Tuning a minibinder against a Jeotgalibacillus amino acid transporter

The starting design is a 64-residue minibinder with no reliably predicted placement on its target, a Jeotgalibacillus protein annotated as an amino acid transporter (the sequence may be just one domain). All structures and binding outcomes here are computed, with no measurements behind them.

Target sequence: MNMDFKQCHEIRKLMTDFPAYWFMAGGWAIDLAIGRKTRDHHDIEIGVLRGNQQAVFSFFTDWSFRKVVRGEFHSWQGEQLALPVHELHGGYQGLNLEVLLNEHDQKDWIFRRDQLIRRPLEKSILHFGGIPCLAPEIVLLYKASKPRAKDEEDFENILPFLQTDQASWLNDALKIHKPDHHWINELKCFT

Starting design: MKEKLKKELEILKKELAETIENEPEFEKKYELFAEKKHEKWKKSFEEKIKNQIELIEEYKKLIK

Backbone model:
Amino acid sequence: MNMDFKQCHEIRKLMTDFPAYWFMAGGWAIDLAIGRKTRDHHDIEIGVLRGNQQAVFSFFTDWSFRKVVRGEFHSWQGEQLALPVHELHGGYQGLNLEVLLNEHDQKDWIFRRDQLIRRPLEKSILHFGGIPCLAPEIVLLYKASKPRAKDEEDFENILPFLQTDQASWLNDALKIHKPDHHWINELKCFT
Amino acid sequence: MKEKLKKELEILKKELAETIENEPEFEKKYELFAEKKHEKWKKSFEEKIKNQIELIEEYKKLIK
């Protein structure tokens, strides 16, 4: 039995009866796409579509949830959340879960920082190891905005696993969002 | 329970098939870009396939 993804499978089990799309995000999503744990991860991040936020409130009845407003934590009592609010933190018996509200329309995932950047939903939520995951090119787009050493490592490790359309999408998205980003030159070799 | 595991097993089989199908594209990138990273990326690809196969076998045992 491979213990590398035990926490991810615990989240998959937790989310078994969740009645809407959900997906692993952040560094765990990158490692799941690679197929092995490449480093320690301290946070559990999942995403849901903004339109399904009430499903989060209804599903996690025993959890304590907080919303992040201008960098500060506030209690979330199930009121409808709109941009710029997109980050929820849930707690239950020592387990902590970050839930990110993802922008979308009927067909596309939409980047909350620039709505010109979008991707069809069927390409945005993928499965790795039986676990729904945010597509690695989308995870990398978020990481590109001030990449830490671990974000650079994630990029290097996933790069040979990106399909051509994934690499091309990220390259095009970076040209819009961060046109001088150093990943653009590296991605050209993979497009 | 058993039907859910069967559905998940089919997803895992599809993931493995797609990984194998992408090997020529992976090898092309491999040859073009990173001579000094050659063994690291090849090993990582081989580990991915090994882990996919192991997970499939675990699911088969659970379904029995």
């Amino acid at each position: 039995m491979n213990m590398d993804f035990k926490q991810c499978h615990e989240i998959r089990k937790l989310m078994t009866d969740f009645p809407a799309y959900w997906f692993m995000a952040g560094g765990w999503a990158i490692d799941l796409a690679i197929g092995r744990k490449t480093r320690d991860h301290h946070d559990i991040e999942i995403g849901v579509l903004r339109g399904n936020q009430q499903a989060v409130f209804s599903f996690f009845t025993d959890w304590s949830f907080r919303k992040v407003v201008r960098g500060e934590f506030h209690s979330w009592q199930g009121e409808q959340l709109a941009l710029p609010v997109h980050e929820l933190h849930g707690g239950y018996q020592g387990l902590n879960l970050e839930v990110l509200l993802n922008e979308h329309d009927q067909k596309d995932w939409i980047f909350r920082r620039d709505q010109l950047i979008r991707r069809p939903l069927e390409k945005s939520i993928l499965h790795f190891g039986g676990i729904p995951c945010l597509a690695p090119e989308i995870v990398l787009l978020y990481k590109a905005s001030k990449p830490r050493a671990k974000d650079e490592e994630d990029f290097e490790n996933i790069l040979p696993f990106l399909q051509t359309d994934q690499a091309s999408w990220l390259n095009d998205a970076l040209k819009i969002h961060k046109p001088d980003h150093h990943w653009i030159n590296e991605l050209k070799c993979f497009t | 329970m058993k039907e859910k595991l069967k559905k998940e097993l089919e997803i895992l089989k599809k993931e493995l098939a797609e990984t194998i199908e992408n090997e020529p594209e992976f090898e092309k990138k491999y040859e073009l870009f990173a001579e000094k990273k050659h063994e690291k990326w090849k090993k990582s690809f081989e580990e991915k396939i090994k882990n996919q196969i192991e997970l499939i076998e675990e699911y088969k045992k659970l379904i029995k």

Each variant is made from the running best and compared with it. Substitutions are always in the binder.

Problem: E8I replaces a glutamate in the first helix, whose partners are unknown without a settled pose. This would impair recognition of the target. True?

Solution: Not true; predicted recognition improves greatly. The new I8 rests against target R12. An arginine might seem to call for an acid, but its long hydrocarbon stem can also support a nonpolar neighbour, which probably suits isoleucine. E8I is carried forward.

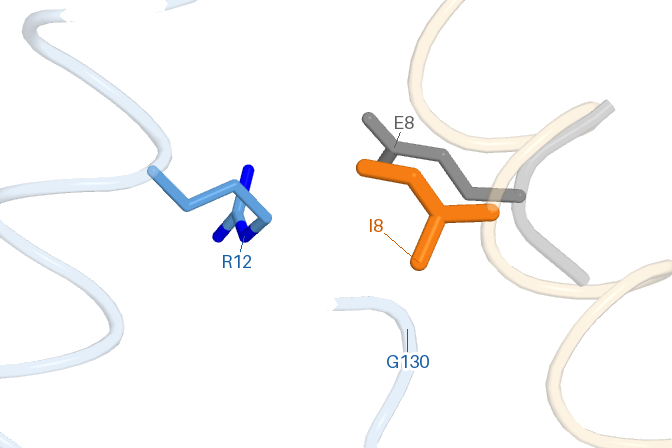
E8I beside target R12 and G130, with the old side chain in gray, the new one in orange and the target's residues in blue. Throughout, dashed lines are the polar contacts of just the one model drawn; only those that persist from model to model count as bonds in the text.

Problem: Binder Y30, in the first helix, lies against target P160. After Y30I, how well does this binder bind?

Solution: Far better than before, by prediction. I30 still meets P160, and binder L32, F33 and S44 gain contacts with target C189, L159 and R36, respectively. The smaller side chain may let the surrounding surfaces settle closer together. Y30I joins the running best.

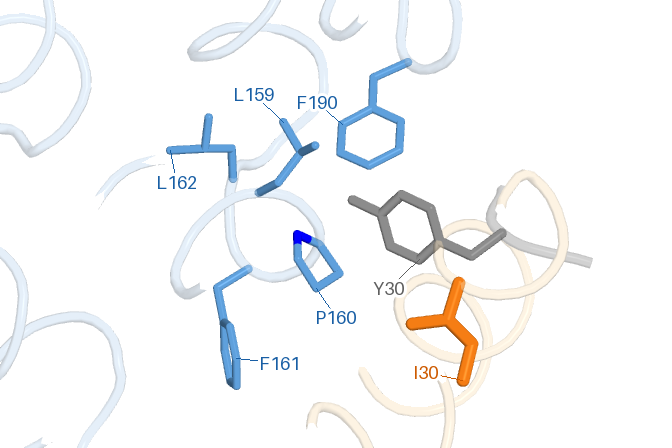
Y30I with target L159, P160, F161, L162 and F190.

Problem: Binder I30 now sits on target P160. With I30W, is binding tightened or loosened?

Solution: Loosened, and greatly so in the prediction. W30 has no lasting contact with the target. Binder S44 leaves target R36 and binder K48 leaves target G35, although binder E15 gains target H127. Since tyrosine and tryptophan both fare worse than isoleucine, this spot seems to suit a compact aliphatic group better than a bulky ring. I30 stays.

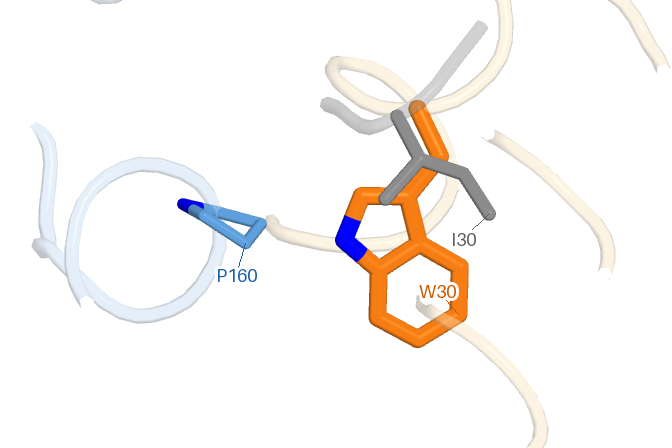
I30W with target P160.

Problem: Binder F26, in the first helix, touches target P160 and F161. True or false: compared with the running best, F26I changes binding very little.

Solution: False; modelled binding deteriorates sharply. I26 reaches only F161, and binder I30 also loses P160. New contacts from binder F33 to target P160 and binder K37 to target E156 do not compensate. A broad, nonpolar ring is probably better at covering the proline and phenylalanine together. F26 stays.

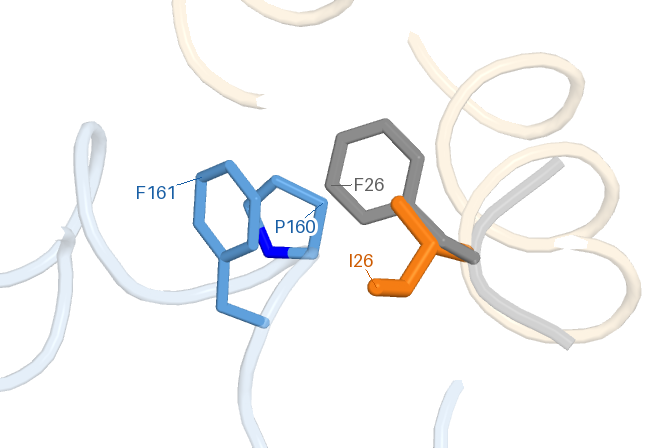
F26I with target P160 and F161.

Problem: Binder K48, in the second helix, hydrogen-bonds to the backbone of target A33 and lies along target I34, G35 and F161. Verdict on K48W?

Solution: Strongly detrimental to predicted binding. W48 keeps all of those contacts except F161. Farther away, binder I8 loses target R12, and binder E15 loses both target F128 and its hydrogen bond to the G129 backbone. A rigid ring in place of a flexible, charged chain may shift the whole binder. K48 stays.

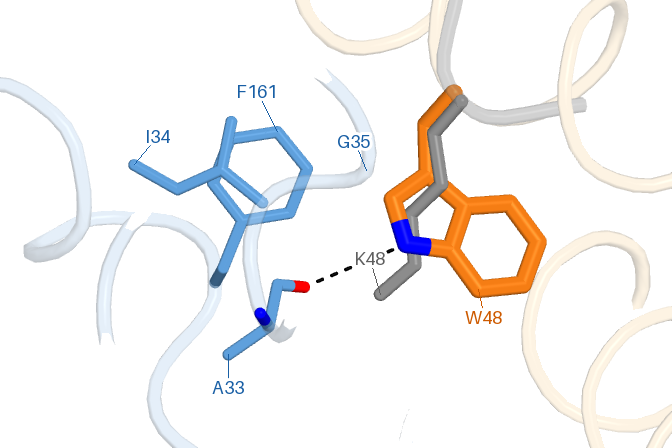
K48W with target A33, I34, G35 and F161.

Problem: F26H puts histidine where the binder's phenyl ring covers target P160 and F161. This would impair recognition of the target. True?

Solution: True, recognition is predicted to suffer badly. H26 touches both residues, and binder E25 gains a hydrogen bond to target T164. However, binder I30, S44 and K48 lose their packing against target P160, R36 and G35, respectively. Histidine is probably too small and polar to stand in for phenylalanine on this greasy patch. F26 is kept.

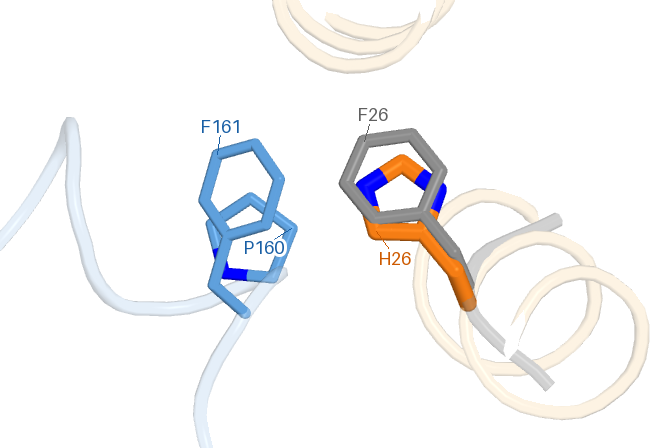
F26H with target P160 and F161.

Problem: Binder F33, in the loop between the helices, leans on target L159 and F190. After F33I, how well does this binder bind?

Solution: Much less well, according to the prediction. The binder can no longer be placed with confidence, so there are no new contacts to read. The aromatic ring may anchor the loop with a reach that isoleucine lacks. F33 stays.

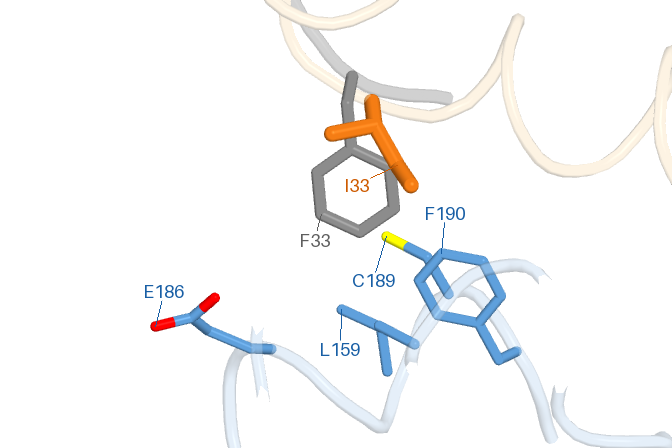
F33I with target L159, E186, C189 and F190.

Problem: In the first helix, binder K4 touches target T16 and forms a salt bridge with D17, while binder L12 rests on target G129. With K4Q+L12A, is binding tightened or loosened?

Solution: Loosened, as computed. Q4 only grazes T16 and D17, A12 has no persistent partner, and binder L55 loses target H9. The missing charge pair, the missing leucine packing or both could be responsible, as neither substitution is tried alone. Neither is kept.

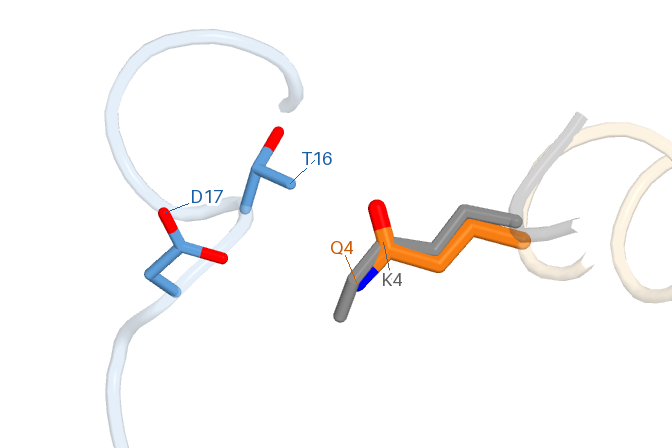
K4Q with target T16 and D17.

Problem: Binder E35, in the loop, makes no regular contact with the target, while binder F45, in the second helix, meets target F161. True or false: compared with the running best, E35G+F45Y changes binding very little.

Solution: False; predicted binding improves. Binder G35 remains free of the target and Y45 still meets F161. Binder K29 gains a hydrogen bond to the target P160 backbone, and binder F33 trades target L159 for C189. Binder L32 and S44 stop packing against target C189 and R36, respectively. Glycine might let the loop rearrange, but the credit cannot be assigned to either substitution. Both are carried forward.

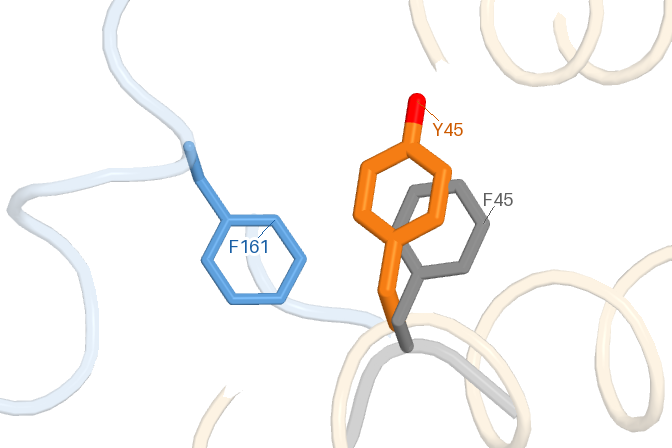
F45Y with target F161.

Problem: Binder N22, in the first helix, just brushes target Q163. Verdict on N22L?

Solution: Neutral for predicted binding. L22 makes fuller contact with Q163, but a leucine against this polar loop residue apparently adds little. The running best is unchanged.

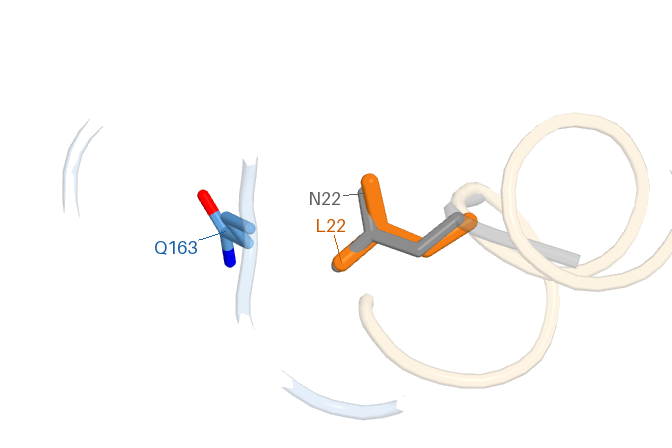
N22L with target Q163.

Problem: In the second helix, binder E47 lies against target R36, and binder E54 has no consistent target partner. E47T+E54L would impair recognition of the target. True?

Solution: Not true; modelled recognition stays about steady. T47 still touches R36, and L54 finds no partner either. Two negative charges go with no evident net cost, suggesting that neither is essential. The pair is not adopted.

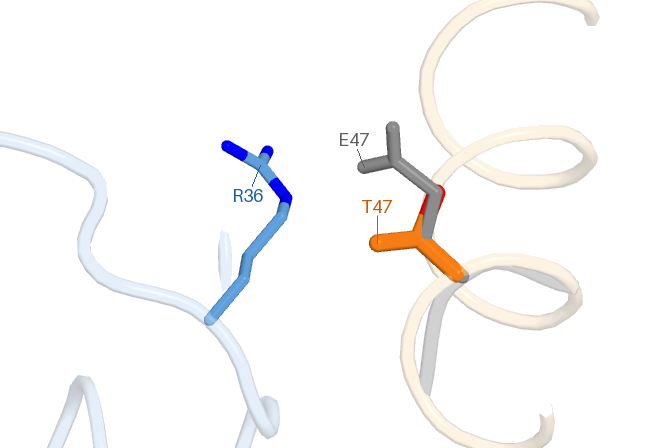
E47T with target R36.

Problem: Binder Y45 sets its ring against target F161. After Y45E, how well does this binder bind?

Solution: It is expected to bind about as well as before. E45 keeps the F161 contact, while binder K29 and S44 gain packing against target P160 and R36, respectively. Position 45 apparently does not need an aromatic ring. Y45 remains in the running best.

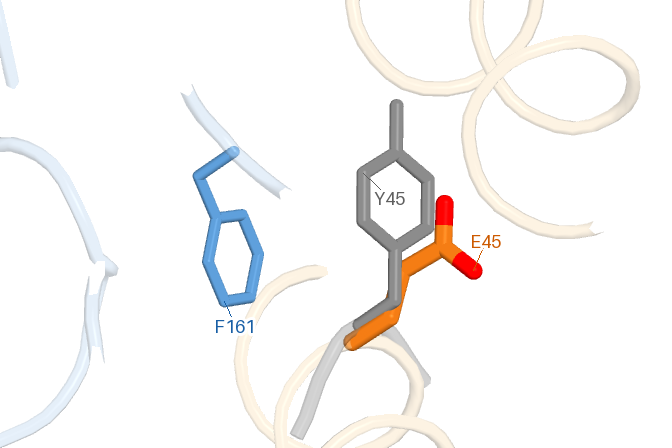
Y45E with target F161.

Problem: Binder E58, late in the second helix, touches target N2. With E58Q, is binding tightened or loosened?

Solution: Seemingly neither, in the prediction. Q58 touches target M1 instead. Contacts at this tip of the target chain probably contribute little. E58 stays.

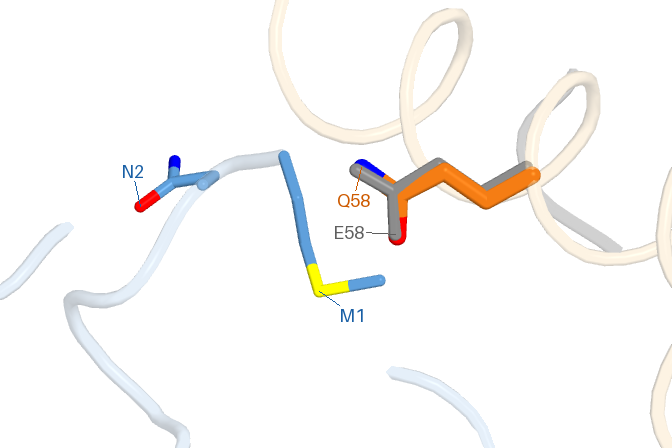
E58Q with target M1 and N2.

Problem: Binder K29, in the first helix, hydrogen-bonds to the backbone of target P160 and L162 and lies against target F190. True or false: compared with the running best, K29Y changes binding very little.

Solution: False; computed binding deteriorates. Y29 keeps F190 but exchanges the backbone bonds for a hydrogen bond to target T164. Binder I30 loses P160, and binder K40 loses its salt bridge with target E156. Lysine's flexible chain and amino tip probably reach the backbone carbonyls in a way tyrosine cannot. K29 stays.

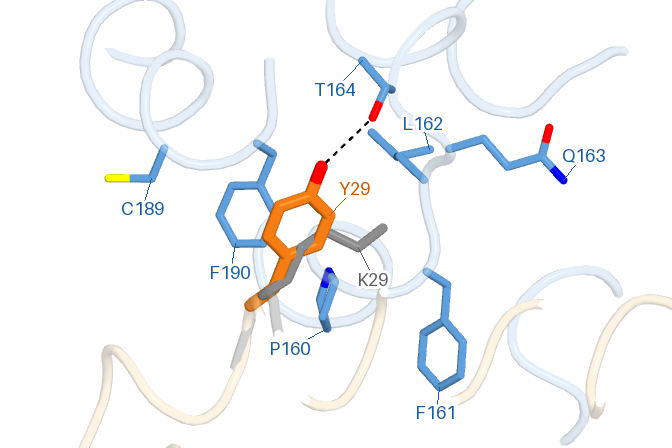
K29Y with target P160, F161, L162, Q163, T164, C189 and F190.

Problem: Binder E54, in the second helix, has no sustained contact with the target. Verdict on E54S?

Solution: Neutral, as modelled. S54 does not engage the target either, so the position probably lies outside the working interface. The substitution is not carried forward.

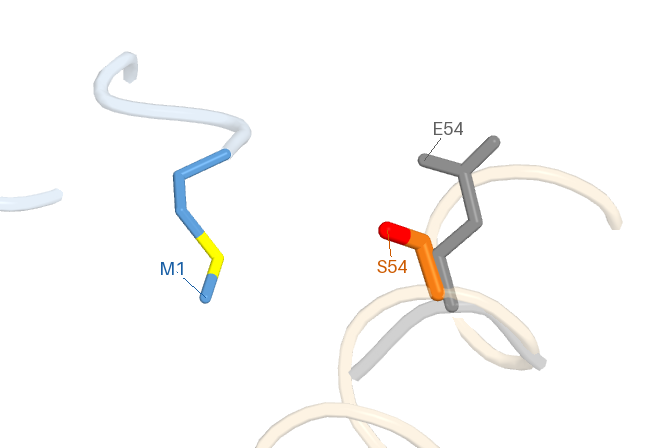
E54S with target M1.

Problem: In the second helix, binder K48 hydrogen-bonds to the target A33 backbone and touches I34 and F161, while binder Y59 hydrogen-bonds to target R12. K48R+Y59F would impair recognition of the target. True?

Solution: Not true; predicted recognition holds roughly steady. R48 keeps the lysine's contacts and adds target G35, while F59 rests on R12 without the hydrogen bond. Binder K29, K37 and S44 gain packing against target P160, E156 and R36, respectively. Unlike tryptophan, arginine preserves a flexible, positive chain, which may be why it is tolerated. The contacts do not explain why the extra packing brings no benefit. Neither substitution is kept.

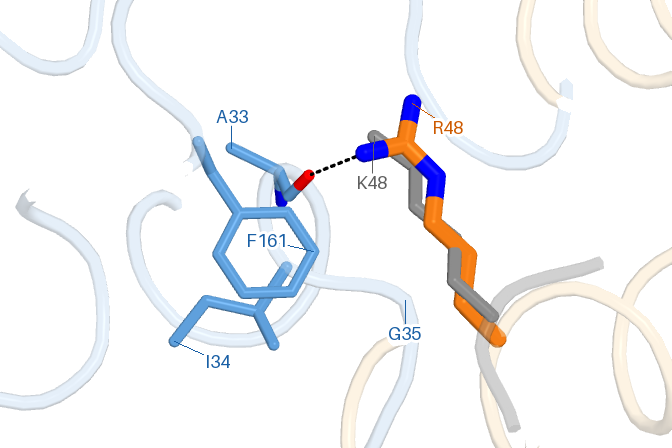
K48R with target A33, I34, G35 and F161.

Problem: Binder Y45 and E58 touch target F161 and N2, respectively. After Y45S+E58M, how well does this binder bind?

Solution: About as well as before, by prediction. S45 only skims F161, and M58 has no stable target contact. As with the earlier variants at these positions, the likely reading is that neither bears much load. The running best stands.

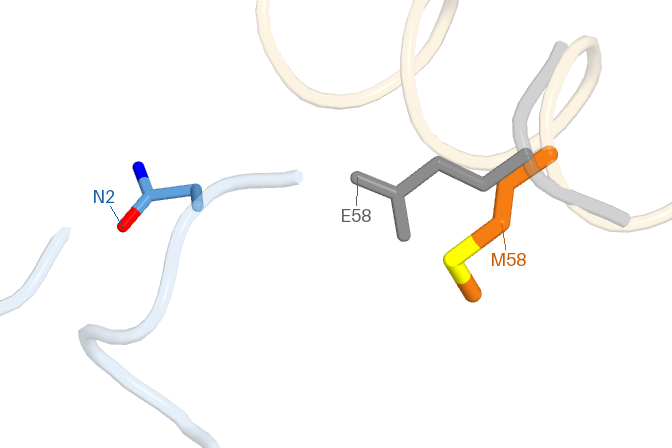
E58M with target N2.

The best design overall is E8I+Y30I+E35G+F45Y. It is predicted to bind far better than the starting design, and its interface is modelled with confidence.

Final design: MKEKLKKILEILKKELAETIENEPEFEKKIELFAGKKHEKWKKSYEEKIKNQIELIEEYKKLIK

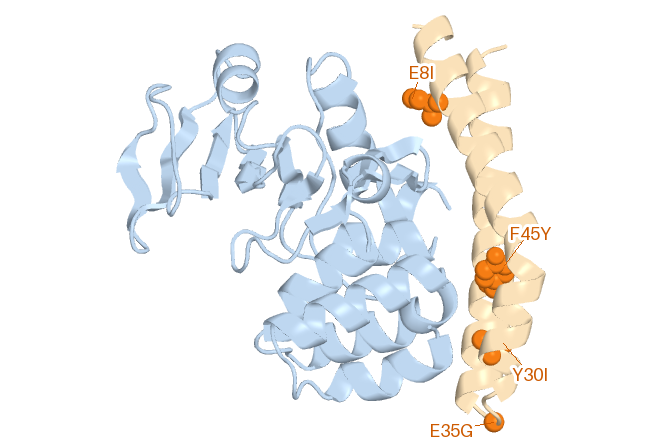
The whole final complex, with the target in pale blue, the binder in pale orange and the side chains that differ from the start as orange spheres.

The predictions favor a binder that fits nonpolar side chains of the proper size around target P160, F161, C189 and F190. That means phenylalanine at binder positions 26 and 33 and a compact isoleucine at 30. Binder W41 also lies on this patch, though it is never varied. At a separate spot, isoleucine at binder position 8 is strongly favored over glutamate against target R12.

Around these contacts, the predictions favor long, positive side chains that reach the target's backbone: lysine at binder position 29 for target P160 and L162, and lysine or possibly arginine at 48 for target A33. Binder K4 and L12 are favored as a pair, as are binder G35 and Y45, although position 45 also accepts glutamate or serine. Binder positions 22, 47, 54, 58 and 59 appear tolerant of the substitutions tried.

The changes to avoid, on these predictions, are bulky rings at binder positions 29, 30 and 48, isoleucine or histidine at 26, and isoleucine at 33.